Scientist: The target is a HIRAN domain from Suttonella. What is the site like?

Colleague: It combines a largely hydrophobic N-terminal helix with nearby strands and loops, where charged side chains flank an exposed leucine.

Scientist: Here is the target sequence: MFKKLKQWLTSFSPKPIIAHVPIAGLQYYRAAELSTLMHQGDELSFEHKPNNPHDPDAIMVFWLRNKIGYIPSSHAKCLKNLLQEHQSLYGKIIELDTNTGESRWVKINIYPHPNTLEIKQT

And here is the starting design, a 69-residue minibinder with two helices: MSEEERRRIEAMLMAQYARAFYGKRATLDYFKRLPRDDPDYEEKSEELEKRFIEFRALIAMLEELLEEL

The predicted pose of the binder on its target:
């Protein structure tokens, strides 16, 4: 039964730490070029760059090897502290709307590192 | 197509779907462990990106086949 398998494989969605976060600075990086390759549901990674003299709280957002922007400054300090405490946080693309003309056309949820990838244990 | 043939094809496609799902997961996990100062970072990261796109495409194709079944 395919629907049960798909539900089982995808049902381990933890609660997001922050939901509906628009990615800042998309226009300065390769996000528009990559818009046909990125899909809703794709996982994103974060890097804090502590030696940034202009914004020491800046958190870079990557799709695979590609920088696509930053976490908005309204969330950056909180997430910087969480990144220092967690080995990884990750994002997922929840909206990818190239047709609005808005500068923040990528929105994500941010999740804590999953405890395990374990299937049901007995 | 008989109901037994349908179940057999579904089981084969579901096995491939699970393999592709975990292949994509493993590719992302390797990406996270690849340090940016690795001397072969560009080559390794490009290969991992290619694998991710391929697994994601395979998952989408298998979903379509399984939904048509």
């Amino acid at each position: 039964m395919f629907k049960k398998l798909k539900q089982w494989l995808t049902s381990f969605s933890p609660k997001p730490i922050i939901a509906h976060v628009p990615i800042a600075g998309l226009q300065y990086y390769r996000a528009a070029e990559l818009s046909t390759l990125m899909h809703q549901g794709d996982e994103l990674s974060f890097e804090h760059k502590p030696n940034n003299p202009h914004d020491p709280d800046a958190i870079m957002v990557f799709w695979l090897r590609n920088k696509i922007g930053y976490i908005p400054s309204s969330h950056a300090k909180c997430l910087k502290n969480l990144l220092q405490e967690h080995q990884s946080l990750y994002g997922k693309i929840i909206e990818l709307d190239t047709n609005t003309g808005e500068s923040r056309w990528v929105k994500i949820n941010i999740y804590p590192h999953p405890n395990t990838l374990e299937i049901k244990q007995t | 197509m008989s109901e037994e043939e349908r179940r057999r094809i579904e089981a084969m496609l579901m096995a491939q779907y699970a393999r592709a799902f975990y292949g994509k997961r493993a590719t992302l996990d390797y990406f996270k462990r690849l340090p940016r100062d690795d001397p072969d970072y560009e080559e390794k990261s490009e290969e991992l990106e290619k694998r991710f796109i391929e697994f994601r495409a395979l998952i989408a194709m298998l979903e379509e086949l399984l939904e048509e079944l």

Colleague: Every structure and binding outcome here comes from computation rather than experiment.

Scientist: What does Lys32Arg + Glu49Arg do to the binder?

Colleague: It comes out behind in the prediction, so the start remains the incumbent. Position 32 trades its salt bridge with target Glu43 for hydrogen bonds elsewhere. Position 49 loses its bridge to target Arg65 and puts a positive charge near target Arg30. Either mutation could be responsible.

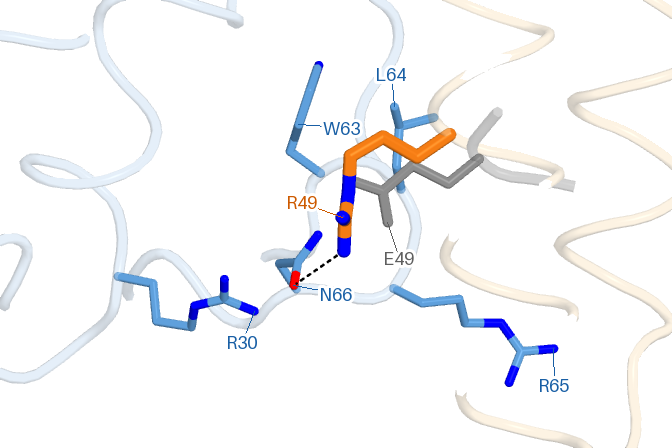
Glu49Arg is shown with the old side chain gray, the new one orange, and target residues including Arg30, Leu64 and Arg65 blue. Throughout, dashed lines are the polar contacts of just the one model drawn; a bond that most other predictions lack is treated as absent in the text.

Scientist: And Met14Leu + Arg56Lys?

Colleague: That pair is predicted to stabilize the complex and becomes the incumbent. In the first helix, Leu14 covers target Met1, Phe2 and Leu5, as methionine does. In the second, Lys56 preserves the salt bridge to target Asp42 and hydrogen bonds to His39 and the Leu37 backbone. Binder Tyr17 gains packing against the target helix and Ser45 bonds to target Arg65, although Glu49 loses its bridge. The benefit may lie in these surrounding adjustments.

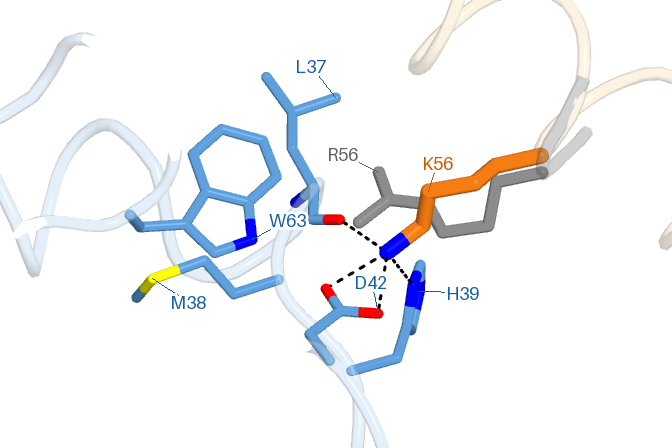
Arg56Lys appears with target Leu37, His39 and Asp42.

Scientist: What about Leu28Phe + Phe52Ile?

Colleague: This design comes out ahead in the prediction, and both mutations carry forward. The larger Phe28 keeps contact with target Glu43 and also reaches Leu64, which the smaller Ile52 still touches. Binder Ile53 joins them, and Lys56 now rests against target Trp63. Together, the mutations seem to enclose the exposed leucine more snugly.

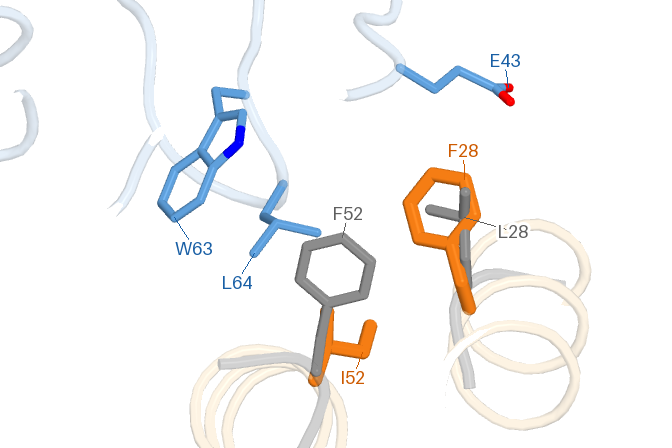
Leu28Phe + Phe52Ile is shown beside target Glu43, Trp63 and Leu64.

Scientist: How does Arg8Glu + Ala15Val fare?

Colleague: It is about level in the prediction, so the incumbent stays. Neither first-helix position has a lasting target contact before or after.

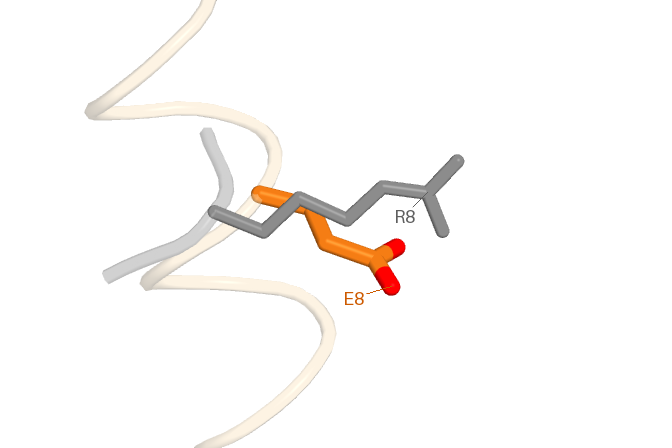
Arg8Glu is shown with no target residue close enough to draw.

Scientist: And Arg33Ser + Glu43Lys?

Colleague: Predicted binding is essentially unchanged, and neither mutation is kept. These binder positions also stay off the interface, which probably explains their tolerance of charge changes.

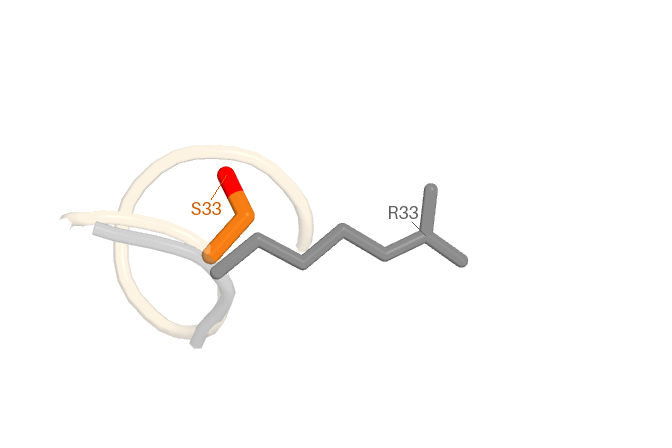
Arg33Ser has no target residue within drawing range.

Scientist: What happens with Tyr22Gln + Glu49Lys?

Colleague: It is far less likely to bind, by the model, and has no reliable placement. In the incumbent, Tyr22 touches target Leu9, while Glu49 again forms a salt bridge with target Arg65 and hydrogen-bonds to its backbone and Asn66. Lysine could repel that arginine, and glutamine gives up the aromatic surface.

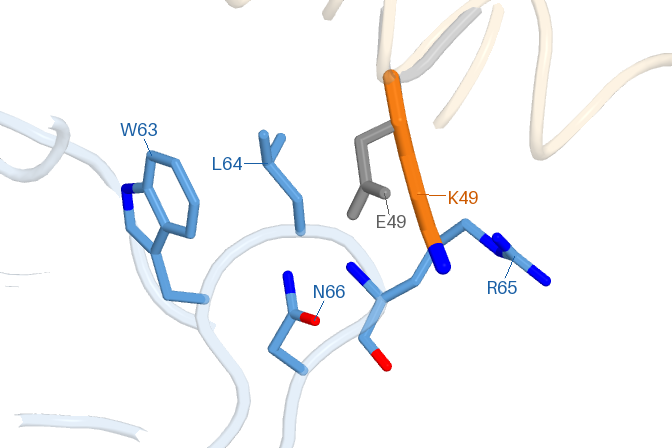
Glu49Lys is overlaid on the incumbent's pose near target Leu64, Arg65 and Asn66.

Scientist: How about Arg36Ile + Leu66Arg?

Colleague: This is a much poorer predicted binder, with no trustworthy new contacts to read. The incumbent's loop residue Arg36 only grazes target Glu47, whereas Leu66 lies against Phe2. A charge at that hydrophobic contact is a plausible cause, though the mutations are not separated.

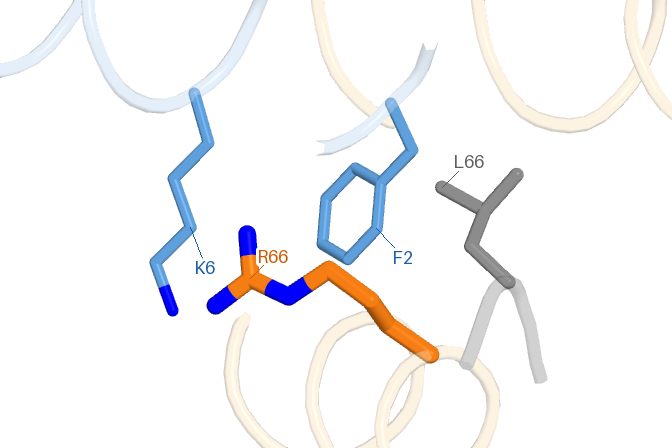
Leu66Arg is overlaid on the incumbent's pose beside target Phe2 and Lys6.

Scientist: And Ile52Ser + Leu66His?

Colleague: It falls far behind in the prediction, without a dependable bound arrangement. Ile52 and Leu66 offer hydrocarbon surface to target Leu64 and Phe2, respectively. More polar replacements would be expected to weaken both patches at once.

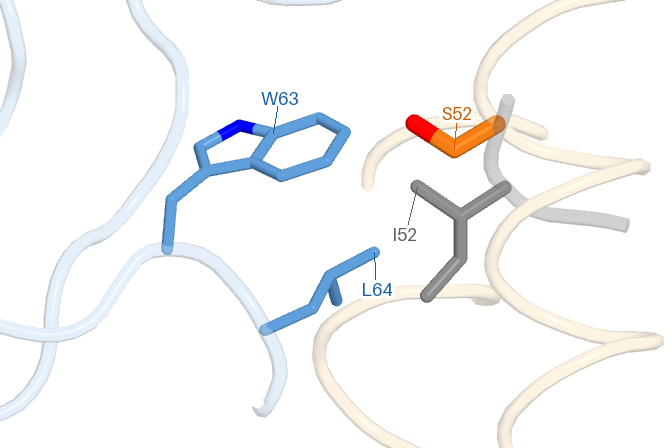
Ile52Ser appears beside target Trp63 and Leu64.

Scientist: What does Glu46Gly + Glu49Phe do?

Colleague: It is predicted to destabilize the complex greatly, leaving the binder's position uncertain. Both glutamates contact target Arg65 in the incumbent. Phenylalanine cannot reproduce Glu49's polar bonds, while glycine removes a side chain and may loosen the second helix.

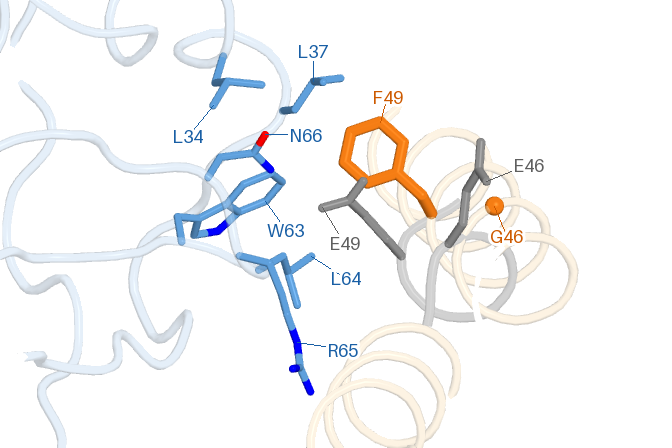
Glu46Gly + Glu49Phe is shown with target residues including Leu64, Arg65 and Asn66.

Scientist: What about Glu10Tyr + Glu63Phe?

Colleague: By the model, binding is much less likely, and no convincing complex emerges. Glu10 only brushes target Met1 and Phe2, but Glu63 lies against Phe2 and pairs with Lys6. An aromatic ring might suit Phe2, yet it cannot replace the salt bridge.

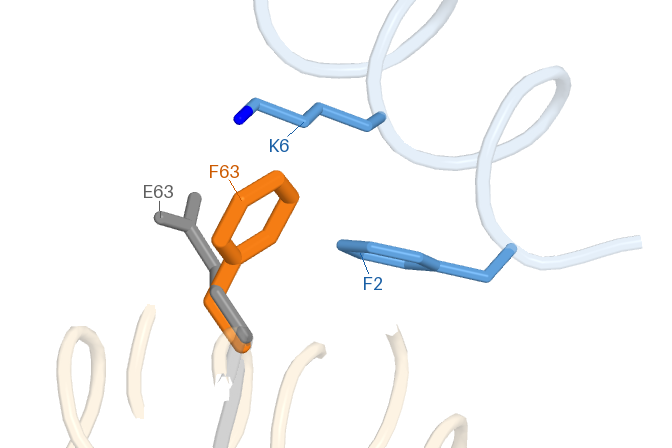
Glu63Phe is overlaid on the incumbent's pose near target Phe2 and Lys6.

Scientist: And Phe21Val + Glu67Met?

Colleague: The result is a poorer predicted binder. Phe21 reaches target Leu9 and Thr10, but the shorter valine makes no steady contact. Binder Leu14 and Tyr17 also lose some packing along that helix. Met67 keeps contact with target Phe2 and adds Lys3, apparently without making up the difference.

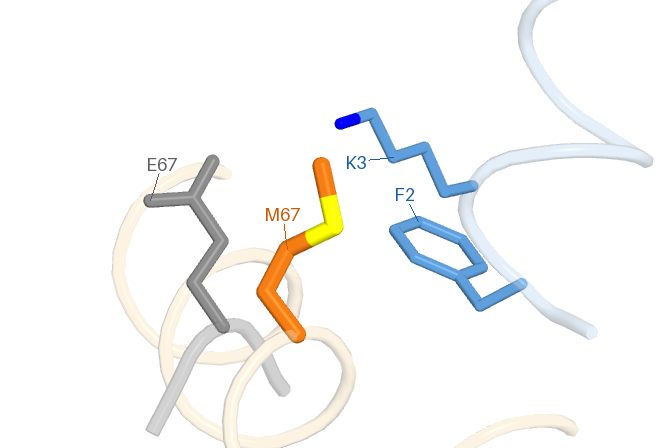
Glu67Met appears with target Phe2 and Lys3.

Scientist: How does Phe28Asn + Lys56Leu compare?

Colleague: It comes out far behind in the prediction. Asn28 hydrogen-bonds to target Glu43 but no longer covers Leu64. Leu56 touches target Asp42 without lysine's salt bridge or hydrogen bonds. The chemistry looks mismatched twice: polar beside a leucine, and nonpolar beside a carboxylate.

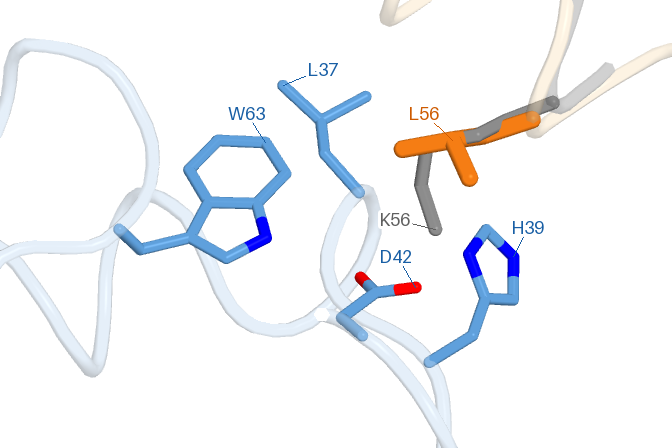
Lys56Leu is shown among target Leu37, His39, Asp42 and Trp63.

Scientist: What about Tyr22Trp + Glu49Asp?

Colleague: The pair is predicted to destabilize the complex severely, and its geometry is unresolved. Aspartate keeps the charge but may be too short for glutamate's bonds to target Arg65 and Asn66. Tryptophan might also be too bulky where tyrosine meets target Leu9.

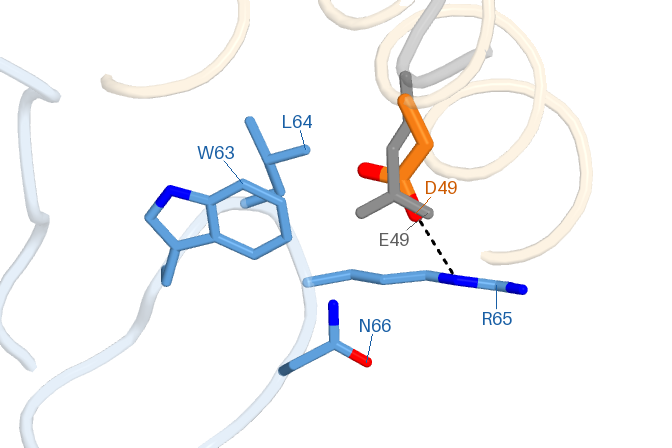
Glu49Asp appears near target Leu64, Arg65 and Asn66.

Scientist: And Glu49Arg + Glu63Asp?

Colleague: That makes a far poorer predicted binder, with no credible docking. Arginine reverses the charge facing target Arg65, while aspartate shortens the reach toward target Lys6. Both salt bridges may suffer.

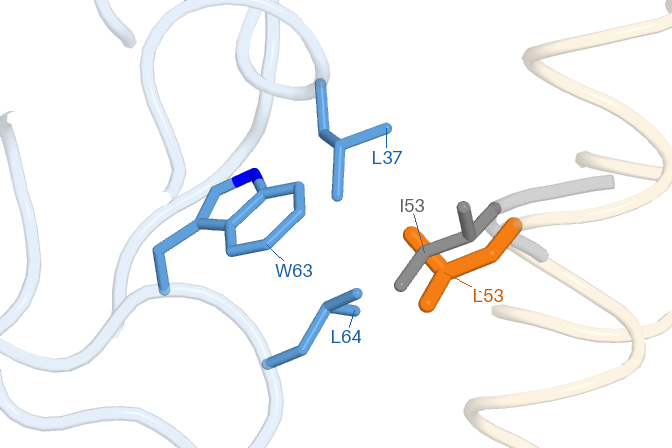
Ile53Leu is shown beside target Leu37, Trp63 and Leu64.

Scientist: What does Ile53Leu + Glu67Gln do?

Colleague: It is much less likely to bind, by the model. Ile53 touches target Leu37, Trp63 and Leu64, whereas the differently branched leucine misses Leu37. Gln67 only skims target Phe2, where glutamate packs, and binder Tyr17 loses target Lys6. These modest changes do not fully explain so large a drop.

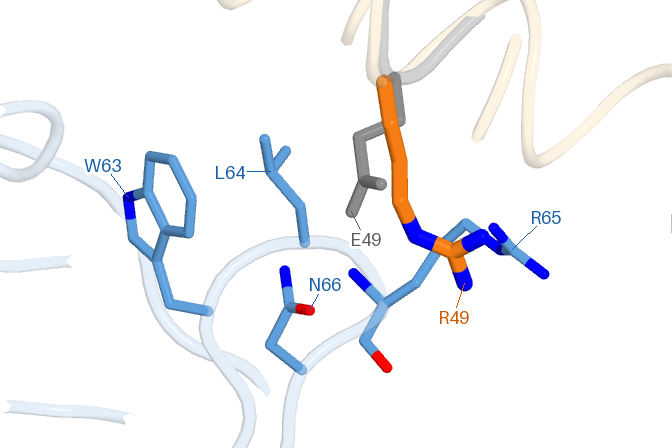
Glu49Arg is overlaid on the incumbent's pose near target Leu64, Arg65 and Asn66.

Scientist: How about Phe31Leu + Glu46Asp?

Colleague: The prediction puts it far behind and cannot place it reliably. Phe31 spans target Leu64 and Arg65, and Glu46 rests against that arginine. Both replacements are smaller and may leave this loop poorly covered.

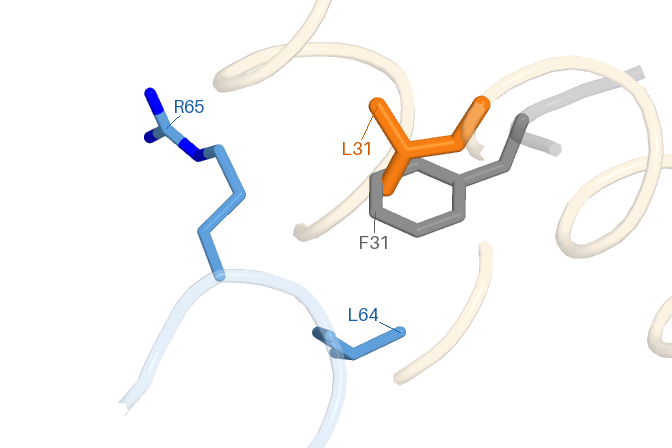
Phe31Leu is shown beside target Leu64 and Arg65.

Scientist: And Phe28Tyr + Lys56Asn?

Colleague: It is predicted to destabilize the complex. Tyr28 keeps the ring's packing and adds hydrogen bonds to target Asp42 and Trp63. Asn56 still bonds to the target's Leu37 backbone but offers Asp42 a hydrogen bond instead of a salt bridge. Binder Lys24 pairs with Asp42 instead, yet binder Asp29 approaches the like-charged target Glu43, and several bonds to target Arg65 disappear. Those costs seem to outweigh the gains.

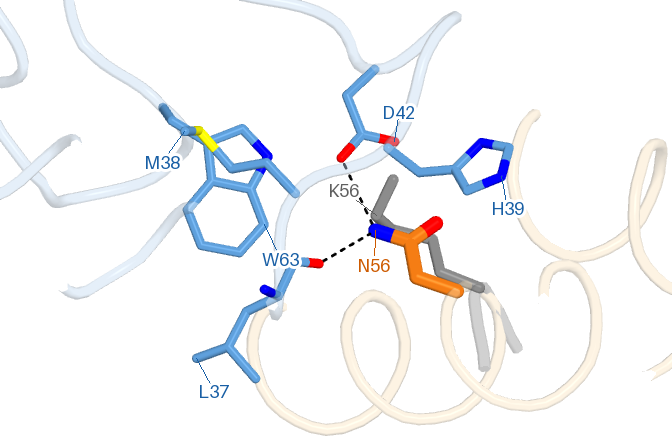
Lys56Asn appears with target Leu37, His39 and Asp42.

Scientist: Which design is best overall?

Colleague: The incumbent carrying Met14Leu + Leu28Phe + Phe52Ile + Arg56Lys, a far better predicted binder than the start. Its sequence is: MSEEERRRIEAMLLAQYARAFYGKRATFDYFKRLPRDDPDYEEKSEELEKRIIEFKALIAMLEELLEEL

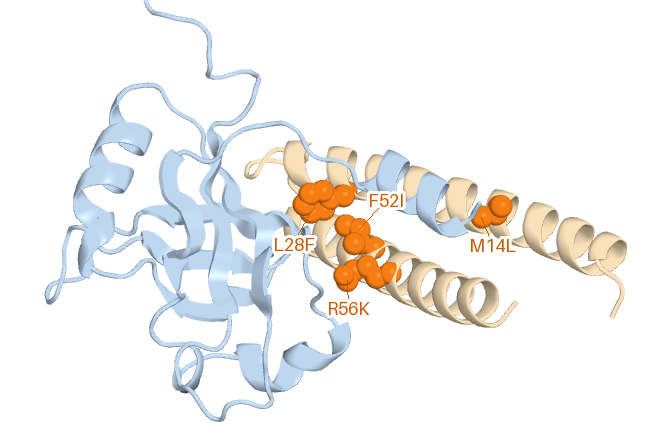
The final complex shows the target in pale blue and the binder in pale orange, with side chains that differ from the start as orange spheres.

Scientist: So what does this target want from a binder?

Colleague: The predictions favor two hydrophobic patches, although paired mutations leave individual contributions uncertain. Binder Leu14, Tyr17, Phe21, Tyr22 and Leu66 cover the target's N-terminal helix. Aromatic Phe28 and Phe31, with branched Ile52 and Ile53, surround target Leu64.

Around those patches, they favor complementary charges with enough reach: binder Glu49 for target Arg65, Glu63 for Lys6, Lys56 for Asp42 and Lys32 for Glu43. Binder positions 8, 15, 33 and 43 appear tolerant. The predictions argue against positive charge at 49, neutral residues at 56, shorter acids, and shrinking or making polar the hydrophobic side chains of this final interface.